Biochemist: The target is large ribosomal subunit protein uL23m from Planctomycetota: MHLANTRNAYSFEVHPKSNKIQIRSAVEQLYNVKVLEVRTANIKGKPRRRGRFIGLTRHWKKAVVVLHKDNRIDLF

The starting antibody Fv, numbered sequentially along each chain, is: VH: QITLKESGPTLVKPTQTLTLTCTFSGFRVRNLGVEDSWIRQPPGKALEWLASIYLTGFIDYNPSLKSRLTVTKDTSKNQVVLTMTNMDPVDTATYYCARKLSPSEDYWGQGTLVTVSS VL: DIQMTQSPSSLSTSVGDRVTITCRASQDIDDYLAWYQQKPGKAPKLLIYDATNLVSGVASRFSGSGSGTDFTFTISSLQPEDVATYFCQQHYDYSLTFGQGTKLEIK

The predicted pose of the binder on its target:
Amino acid sequence: MHLANTRNAYSFEVHPKSNKIQIRSAVEQLYNVKVLEVRTANIKGKPRRRGRFIGLTRHWKKAVVVLHKDNRIDLF
Amino acid sequence: QITLKESGPTLVKPTQTLTLTCTFSGFRVRNLGVEDSWIRQPPGKALEWLASIYLTGFIDYNPSLKSRLTVTKDTSKNQVVLTMTNMDPVDTATYYCARKLSPSEDYWGQGTLVTVSS
Amino acid sequence: DIQMTQSPSSLSTSVGDRVTITCRASQDIDDYLAWYQQKPGKAPKLLIYDATNLVSGVASRFSGSGSGTDFTFTISSLQPEDVATYFCQQHYDYSLTFGQGTKLEIK
Repeated sequence: MHLANTRNAYSFEVHPKSNKIQIRSAVEQLYNVKVLEVRTANIKGKPRRRGRFIGLTRHWKKAVVVLHKDNRIDLF
Repeated sequence: QITLKESGPTLVKPTQTLTLTCTFSGFRVRNLGVEDSWIRQPPGKALEWLASIYLTGFIDYNPSLKSRLTVTKDTSKNQVVLTMTNMDPVDTATYYCARKLSPSEDYWGQGTLVTVSS
Repeated sequence: DIQMTQSPSSLSTSVGDRVTITCRASQDIDDYLAWYQQKPGKAPKLLIYDATNLVSGVASRFSGSGSGTDFTFTISSLQPEDVATYFCQQHYDYSLTFGQGTKLEIK
């Protein structure tokens, strides 16, 4: 991984059941870019307490997408 | 200039399959969190969510209707299609499509009334 | 499914009055609640997101409060154009549900 390529990374919130193949395909089609790598992490909802049980209430998935050095996503 | 338009039949006989198309125009999608939804409203009653499709292609269905629903997306045509099988008079409703771009920003079509009767 | 219960089901009041509508969730939904306005023959319009945040361009007389299971929607001074049905909607889980609505009329 080239250092410049790690700085050409974009973060997205995606449905927690989306997989890396779906995320790559969606980004490539939507922005017409080449994706080199997709990293994902499940993010738990806000901590809360109800009665005697602590339940996490909503999960979401963070996707970090690394693009080819010649590609950019214009987010404005 | 941003619009959503539901299209399809307005009269369906019991047991038939309903197919509705939502056509999106004027949108610039800037994130993967975009959610396209089908929602219906029987005359004088509450809104009922049917299904949502996300840009990743994942689909959530209303569990009580899941066996009757199919949603597909044609990105090249900017369309989302709802198919609902085995229609019954209780399914008479105005059907809406909606697009949520962010928690604070959503757009709804004008709705199409679908009547299910003999 | 998370059930959303609104009160009252209908309300008739005068221009200038303060209007309060409540919504109760069958479980803790944190602040994942929206308020919609629906005028006759029209699609719903989002007014308030995440329980308390006013959508840009929406009149400041509209407000929302609450978290957890109990939520309140307020119109500080009712205007003639506010005649509509108002719905709460939870987006805590991916199976979205709406309140049954409150029909607001002017005497």

Structural biologist: Nothing here is measured; the structures and all effects on binding are a model's predictions.

Biochemist: What does arginine do in place of heavy-chain Tyr54?

Structural biologist: It is expected to reduce affinity. The tyrosine, in CDR-H2, rests against target His15, while the arginine variant cannot be placed reliably. A flexible cation may be a poor substitute for a ring beside that histidine.

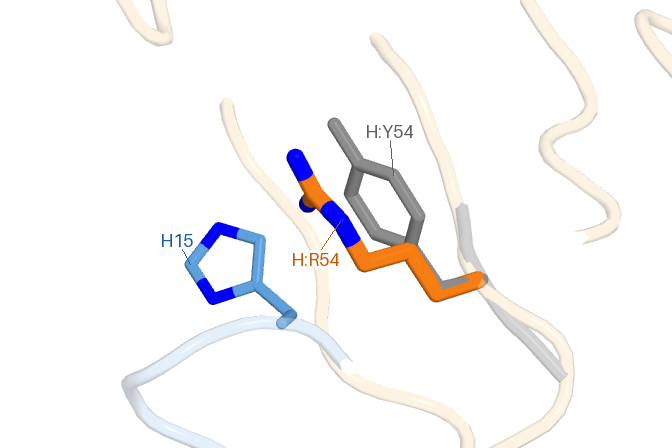
Arginine in place of heavy-chain Tyr54 near target His15, with the old side chain gray, the new one orange and the target blue. Only one of the repeated predictions is pictured each time, with dashes for its possible hydrogen bonds; the text goes by what most predictions agree on, which may be fewer bonds.

Biochemist: And arginine in place of heavy-chain Leu55?

Structural biologist: A predicted loss. The leucine meets target Leu30, and with arginine the binding geometry is uncertain. A charge probably suits that hydrophobic contact poorly.

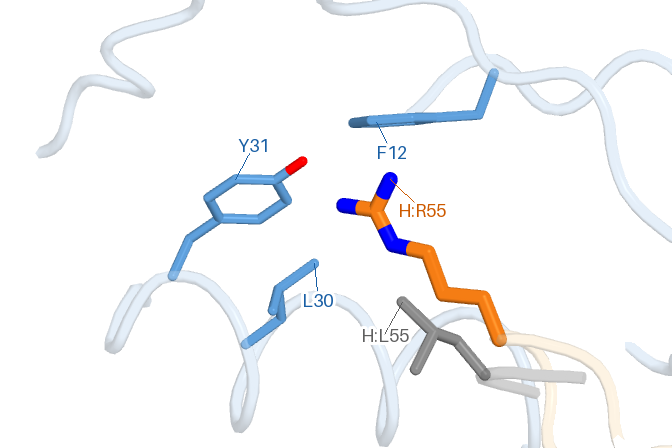
Arginine in place of heavy-chain Leu55, with target Phe12, Leu30 and Tyr31.

Biochemist: What about valine in place of light-chain Tyr94?

Structural biologist: That variant is expected to be a weaker binder. The CDR-L3 tyrosine lies against target His15, Pro16 and Arg58. Valine is presumably too short to span them, though its own contacts are unresolved.

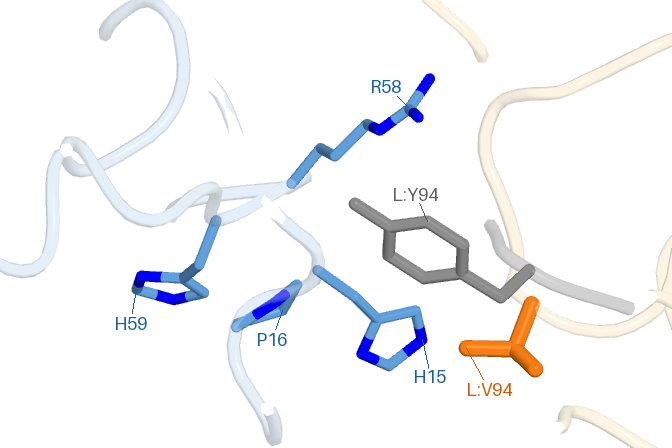
Valine in place of light-chain Tyr94, with target His15, Pro16, Arg58 and His59.

Biochemist: Suppose the heavy chain takes tyrosine in place of Leu55 and serine in place of Thr56.

Structural biologist: It is less likely to bind, by the model. Leu55 contacts target Leu30, while Thr56 touches target Val14 and Ile23 and hydrogen-bonds to Ser18. Tyrosine adds bulk and serine gives up a methyl group. No dependable complex emerges, and either could be responsible.

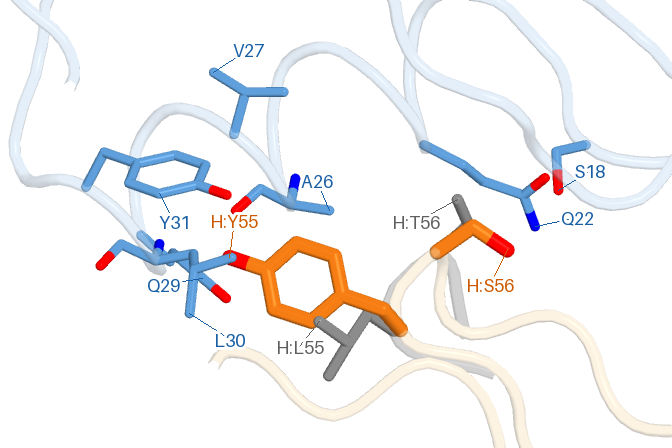
Tyrosine and serine in place of heavy-chain Leu55 and Thr56, with target residues including Ser18, Ala26 and Leu30.

Biochemist: How does threonine fare in place of heavy-chain Tyr54?

Structural biologist: It is expected to hurt. The variant's placement is uncertain, but a hydroxyl alone apparently cannot replace tyrosine against target His15. Taken with arginine, this suggests the ring matters.

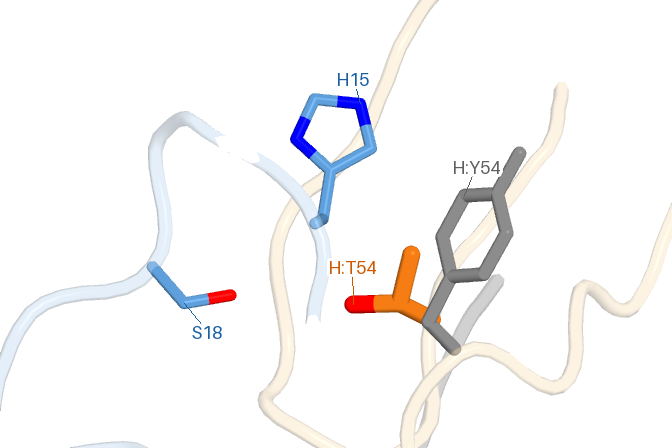
Threonine in place of heavy-chain Tyr54, with target His15 and Ser18.

Biochemist: What of tryptophan in place of both heavy-chain Leu32 and light-chain Tyr94?

Structural biologist: The pair is expected to reduce affinity. Leu32 nestles among target Phe12, Val14, Ala26 and Val27, and Tyr94 covers target His15, Pro16 and Arg58. An indole might crowd either site, but there is no trustworthy structure to say which.

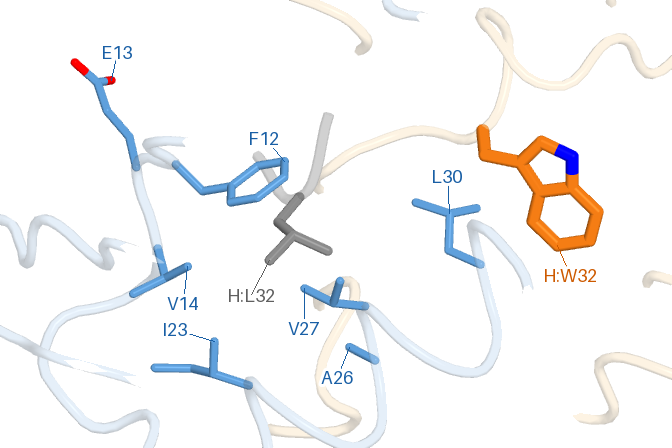
Tryptophan in place of heavy-chain Leu32, with target residues including Phe12, Val14, Ala26 and Val27.

Biochemist: And arginine in place of light-chain Asp30?

Structural biologist: A predicted loss, so the starting sequence remains the working design. The aspartate only grazes target Lys46, and the variant has no well-defined position. Reversing the charge near a lysine plausibly turns attraction into repulsion.

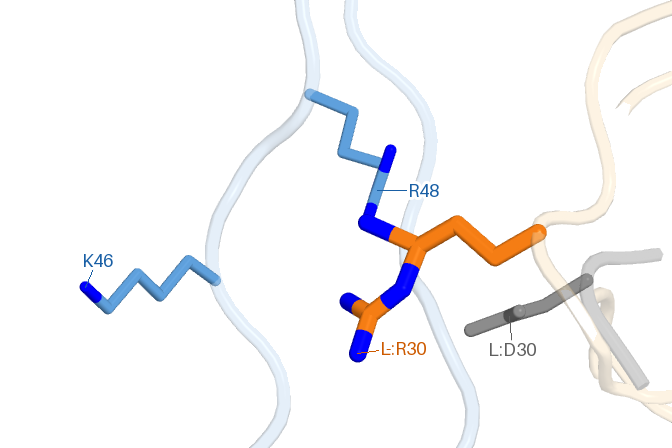
Arginine in place of light-chain Asp30, with target Lys46 and Arg48.

Biochemist: What happens with asparagine in place of heavy-chain Gly33 and glutamate in place of heavy-chain Asp60?

Structural biologist: A large predicted gain, and both enter the working design. Glycine hardly reaches target Glu13. Asn33 hydrogen-bonds with it, including backbone to backbone, and lies against target Trp60. Glu60 keeps the aspartate's hydrogen bond to target His15. The new contacts are at position 33, but this variant cannot separate the two substitutions.

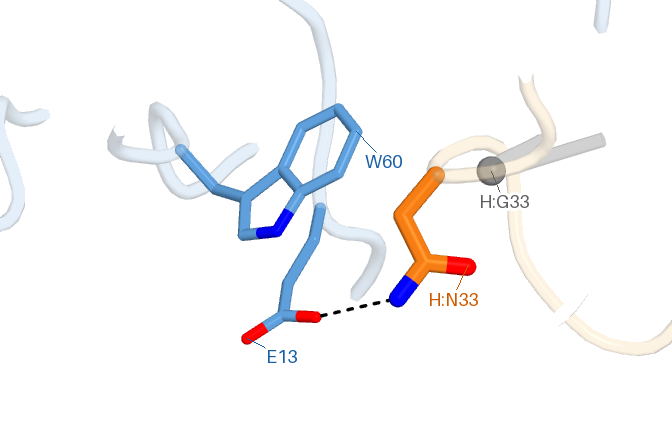
Asparagine in place of heavy-chain Gly33, with target Glu13 and Trp60.

Biochemist: And valine in place of heavy-chain Phe58?

Structural biologist: It is expected to enhance affinity, and joins the working design. Valine retains the contacts with target His15 and Lys17 and adds Ser18. The antibody shifts: heavy-chain Glu60 gains a salt bridge to target Lys17, and light-chain Asp30 reaches target Leu56. In exchange, heavy-chain Asn33 loses its backbone bond to target Glu13, and light-chain Tyr92 leaves target Arg48. The smaller side chain may let CDR-H2 settle closer.

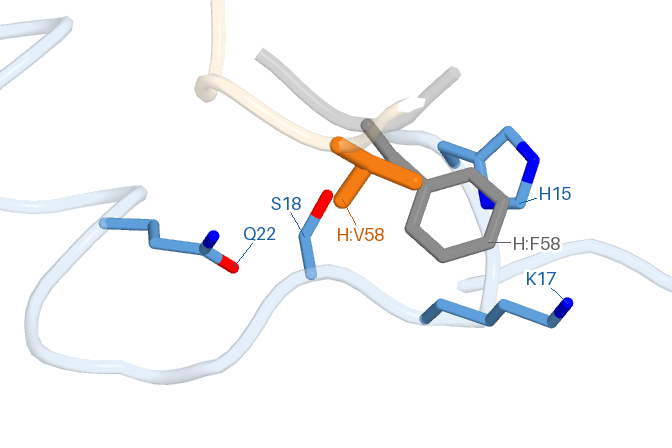
Valine in place of heavy-chain Phe58, with target His15, Lys17, Ser18 and Gln22.

Biochemist: What about arginine in place of heavy-chain Thr56?

Structural biologist: That is expected to be a much weaker binder. Threonine fits against target Val14 and hydrogen-bonds to Ser18. Arginine yields no convincing arrangement, perhaps because the space is too tight for a long, charged side chain.

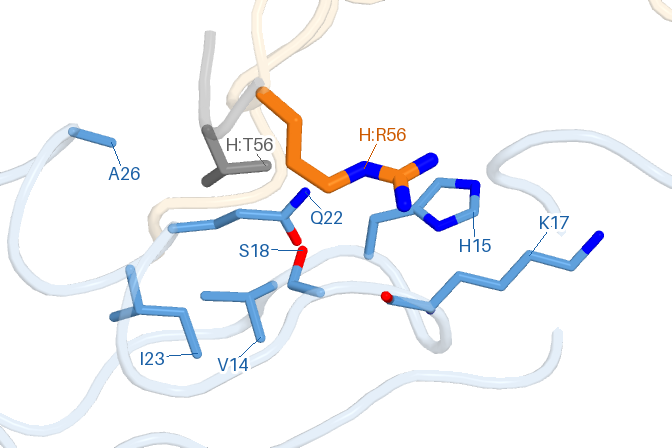
Arginine in place of heavy-chain Thr56, with target residues including Val14, Ser18 and Ile23.

Biochemist: And glutamine in place of light-chain Tyr92?

Structural biologist: Predicted binding is about the same, and the working design keeps tyrosine. Tyr92 hydrogen-bonds to the backbone of target Leu56 and Thr57 and leans on Thr57 and Arg58. Glutamine preserves the Leu56 bond and the Arg58 contact, which seems sufficient.

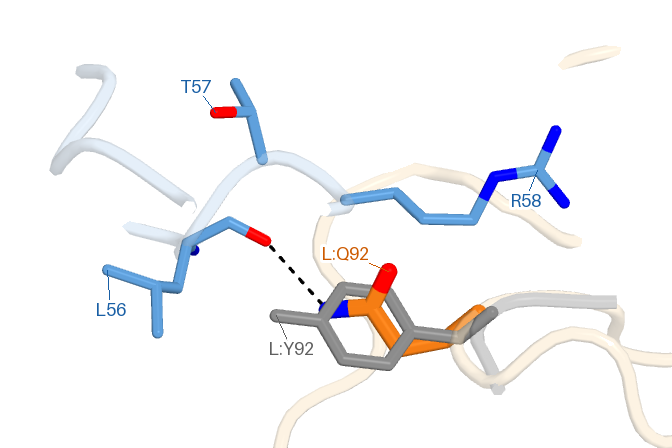
Glutamine in place of light-chain Tyr92, with target Leu56, Thr57 and Arg58.

Biochemist: How about tryptophan in place of heavy-chain Thr56, with valine in place of light-chain Asp28?

Structural biologist: A large predicted loss. Tryptophan meets target Ala26 and Gln29 instead of Val14 and Ser18, giving up the hydrogen bond, and heavy-chain Leu32 trades target Val14 for Leu30. Asp28 only skims target Gly55 and Leu56, and valine makes no lasting contact. The heavy-chain disruption looks the likelier cause, though it is not isolated.

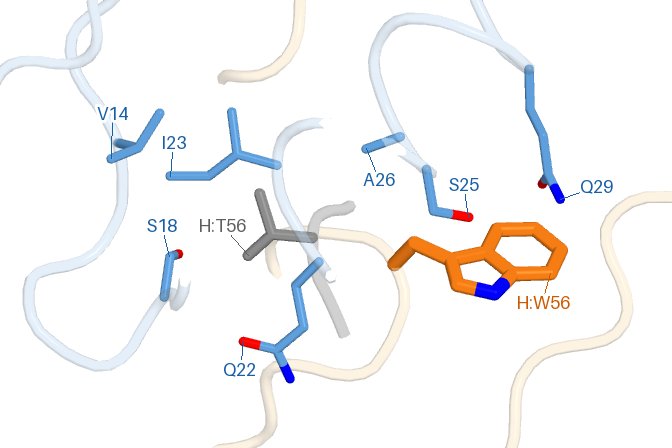
Tryptophan in place of heavy-chain Thr56, with target residues including Val14, Ser18, Ala26 and Gln29.

Biochemist: Suppose the heavy chain has tyrosine in place of Leu32 and threonine in place of Val58.

Structural biologist: By the model, it is far less likely to bind. Tyrosine abandons leucine's hydrophobic cluster for target Glu13. Threonine keeps target His15 and hydrogen-bonds to Ser18, but loses Lys17. The antibody moves, and light-chain Asp31 switches a salt bridge from target Arg48 to Lys46. Tyrosine may not fit the cluster, although either substitution could contribute.

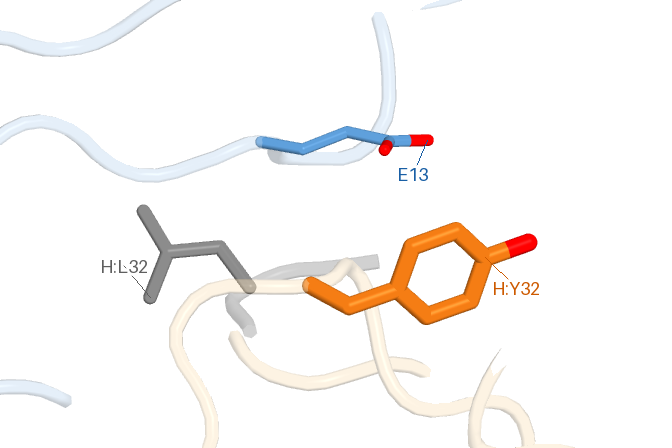
Tyrosine in place of heavy-chain Leu32, with target Glu13.

Biochemist: What if aspartate returns in place of heavy-chain Glu60?

Structural biologist: Little change in affinity is expected, and glutamate stays. Both acids hydrogen-bond to target His15 and form a salt bridge with Lys17, so the carboxylate seems to matter more than its reach. That points toward Asn33 for the earlier paired gain, though the interface has since shifted.

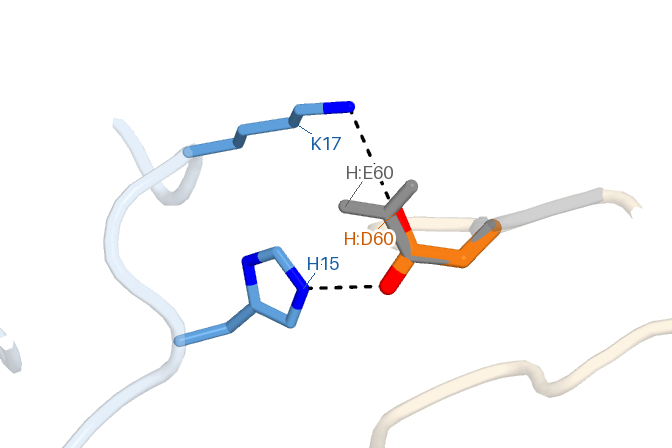
Aspartate in place of heavy-chain Glu60, with target His15 and Lys17.

Biochemist: And alanine in place of light-chain Asp28?

Structural biologist: The prediction is essentially neutral, so aspartate stays. Its contact with target Gly55 and Leu56 is marginal, so alanine, which makes no consistent contact, probably gives up little.

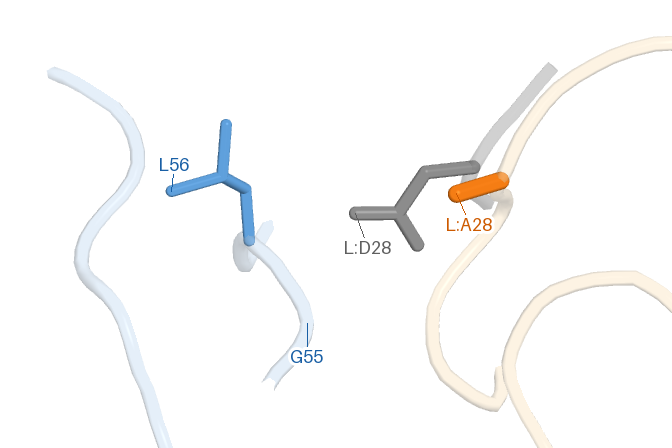
Alanine in place of light-chain Asp28, with target Gly55 and Leu56.

Biochemist: What about serine in place of heavy-chain Leu32, with leucine in place of light-chain Tyr32?

Structural biologist: Together they are expected to hurt greatly. Serine loses the hydrophobic cluster and merely brushes target Glu13, while heavy-chain Leu55 comes off target Leu30. The new light-chain leucine still touches target Thr57 and Arg58 but lacks tyrosine's hydrogen bond to the Arg58 backbone. Both losses may count.

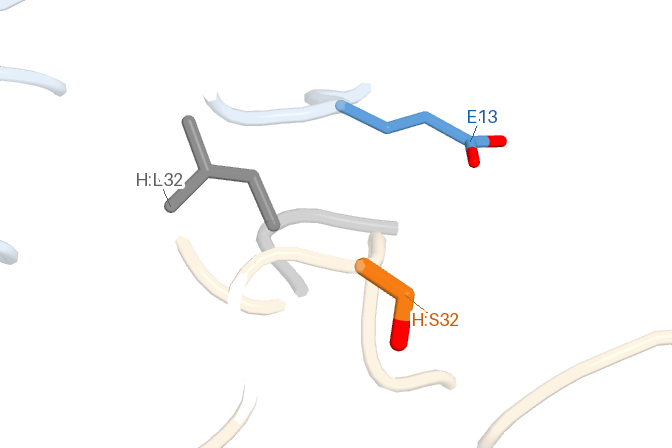
Serine in place of heavy-chain Leu32, with target Glu13.

Biochemist: And threonine in place of heavy-chain Tyr54, with glutamine in place of light-chain Thr52?

Structural biologist: That is expected to reduce affinity sharply. Tyr54 contacts target His15 and Thr52 scarcely reaches target Arg50, but neither replacement holds a contact. As the antibody repositions, heavy-chain Arg30 loses its backbone hydrogen bond to target Tyr31, and heavy-chain Leu32 leaves target Ala26 and Val27. Threonine alone was unfavorable earlier, so the missing ring probably contributes.

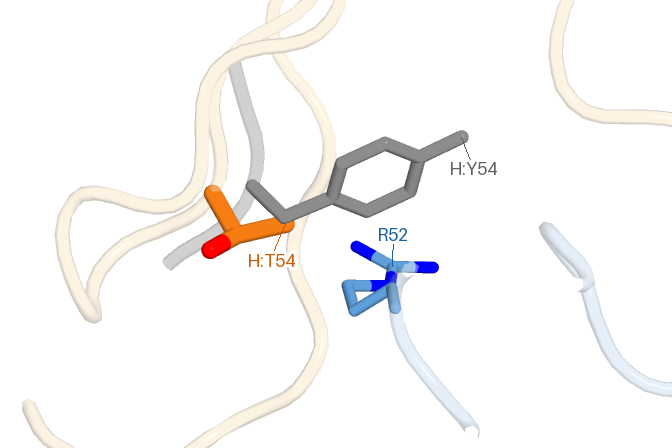
Threonine in place of heavy-chain Tyr54, with target Arg52.

Biochemist: Which design comes out best overall?

Structural biologist: The one with heavy-chain Asn33, Val58 and Glu60, which is expected to be a much stronger binder than the start: VH: QITLKESGPTLVKPTQTLTLTCTFSGFRVRNLNVEDSWIRQPPGKALEWLASIYLTGVIEYNPSLKSRLTVTKDTSKNQVVLTMTNMDPVDTATYYCARKLSPSEDYWGQGTLVTVSS VL: DIQMTQSPSSLSTSVGDRVTITCRASQDIDDYLAWYQQKPGKAPKLLIYDATNLVSGVASRFSGSGSGTDFTFTISSLQPEDVATYFCQQHYDYSLTFGQGTKLEIK

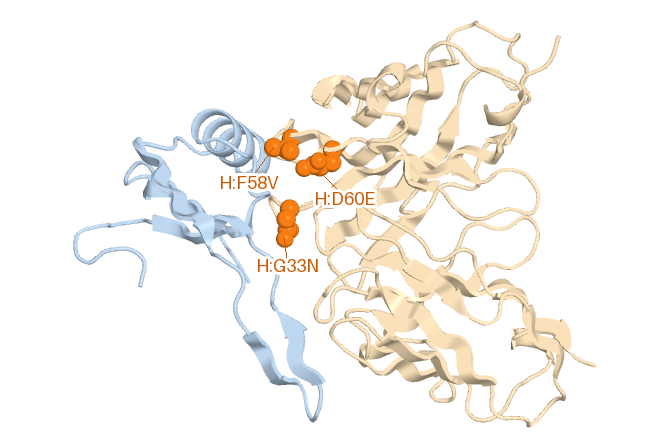
The final complex, with the target pale blue, the antibody pale orange and side chains that differ from the start as orange spheres.

Biochemist: So what does this target want from a binder?

Structural biologist: In the heavy chain, the predictions favor leucine at 32 for target Phe12, Val14, Ala26 and Val27, and at 55 for target Leu30. Around target His15, Lys17 and Ser18, they favor tyrosine at 54, threonine at 56, compact valine over phenylalanine at 58, and either acid at 60. Asparagine at 33 appears useful, although the final contacts do not explain why.

In the light chain, they favor acids at 30 and 31 facing target Arg48 and Arg50, and tyrosines at 32 and 94 around target Arg58, though the case for 31 rests on contacts alone. Position 28 tolerates alanine, and 92 glutamine.

They disfavor arginine at heavy-chain 54, 55 or 56 or light-chain 30, and small replacements for heavy-chain Tyr54 or light-chain Tyr94. Every variant replacing heavy-chain Leu32 is also a predicted loss, although each carries a second substitution.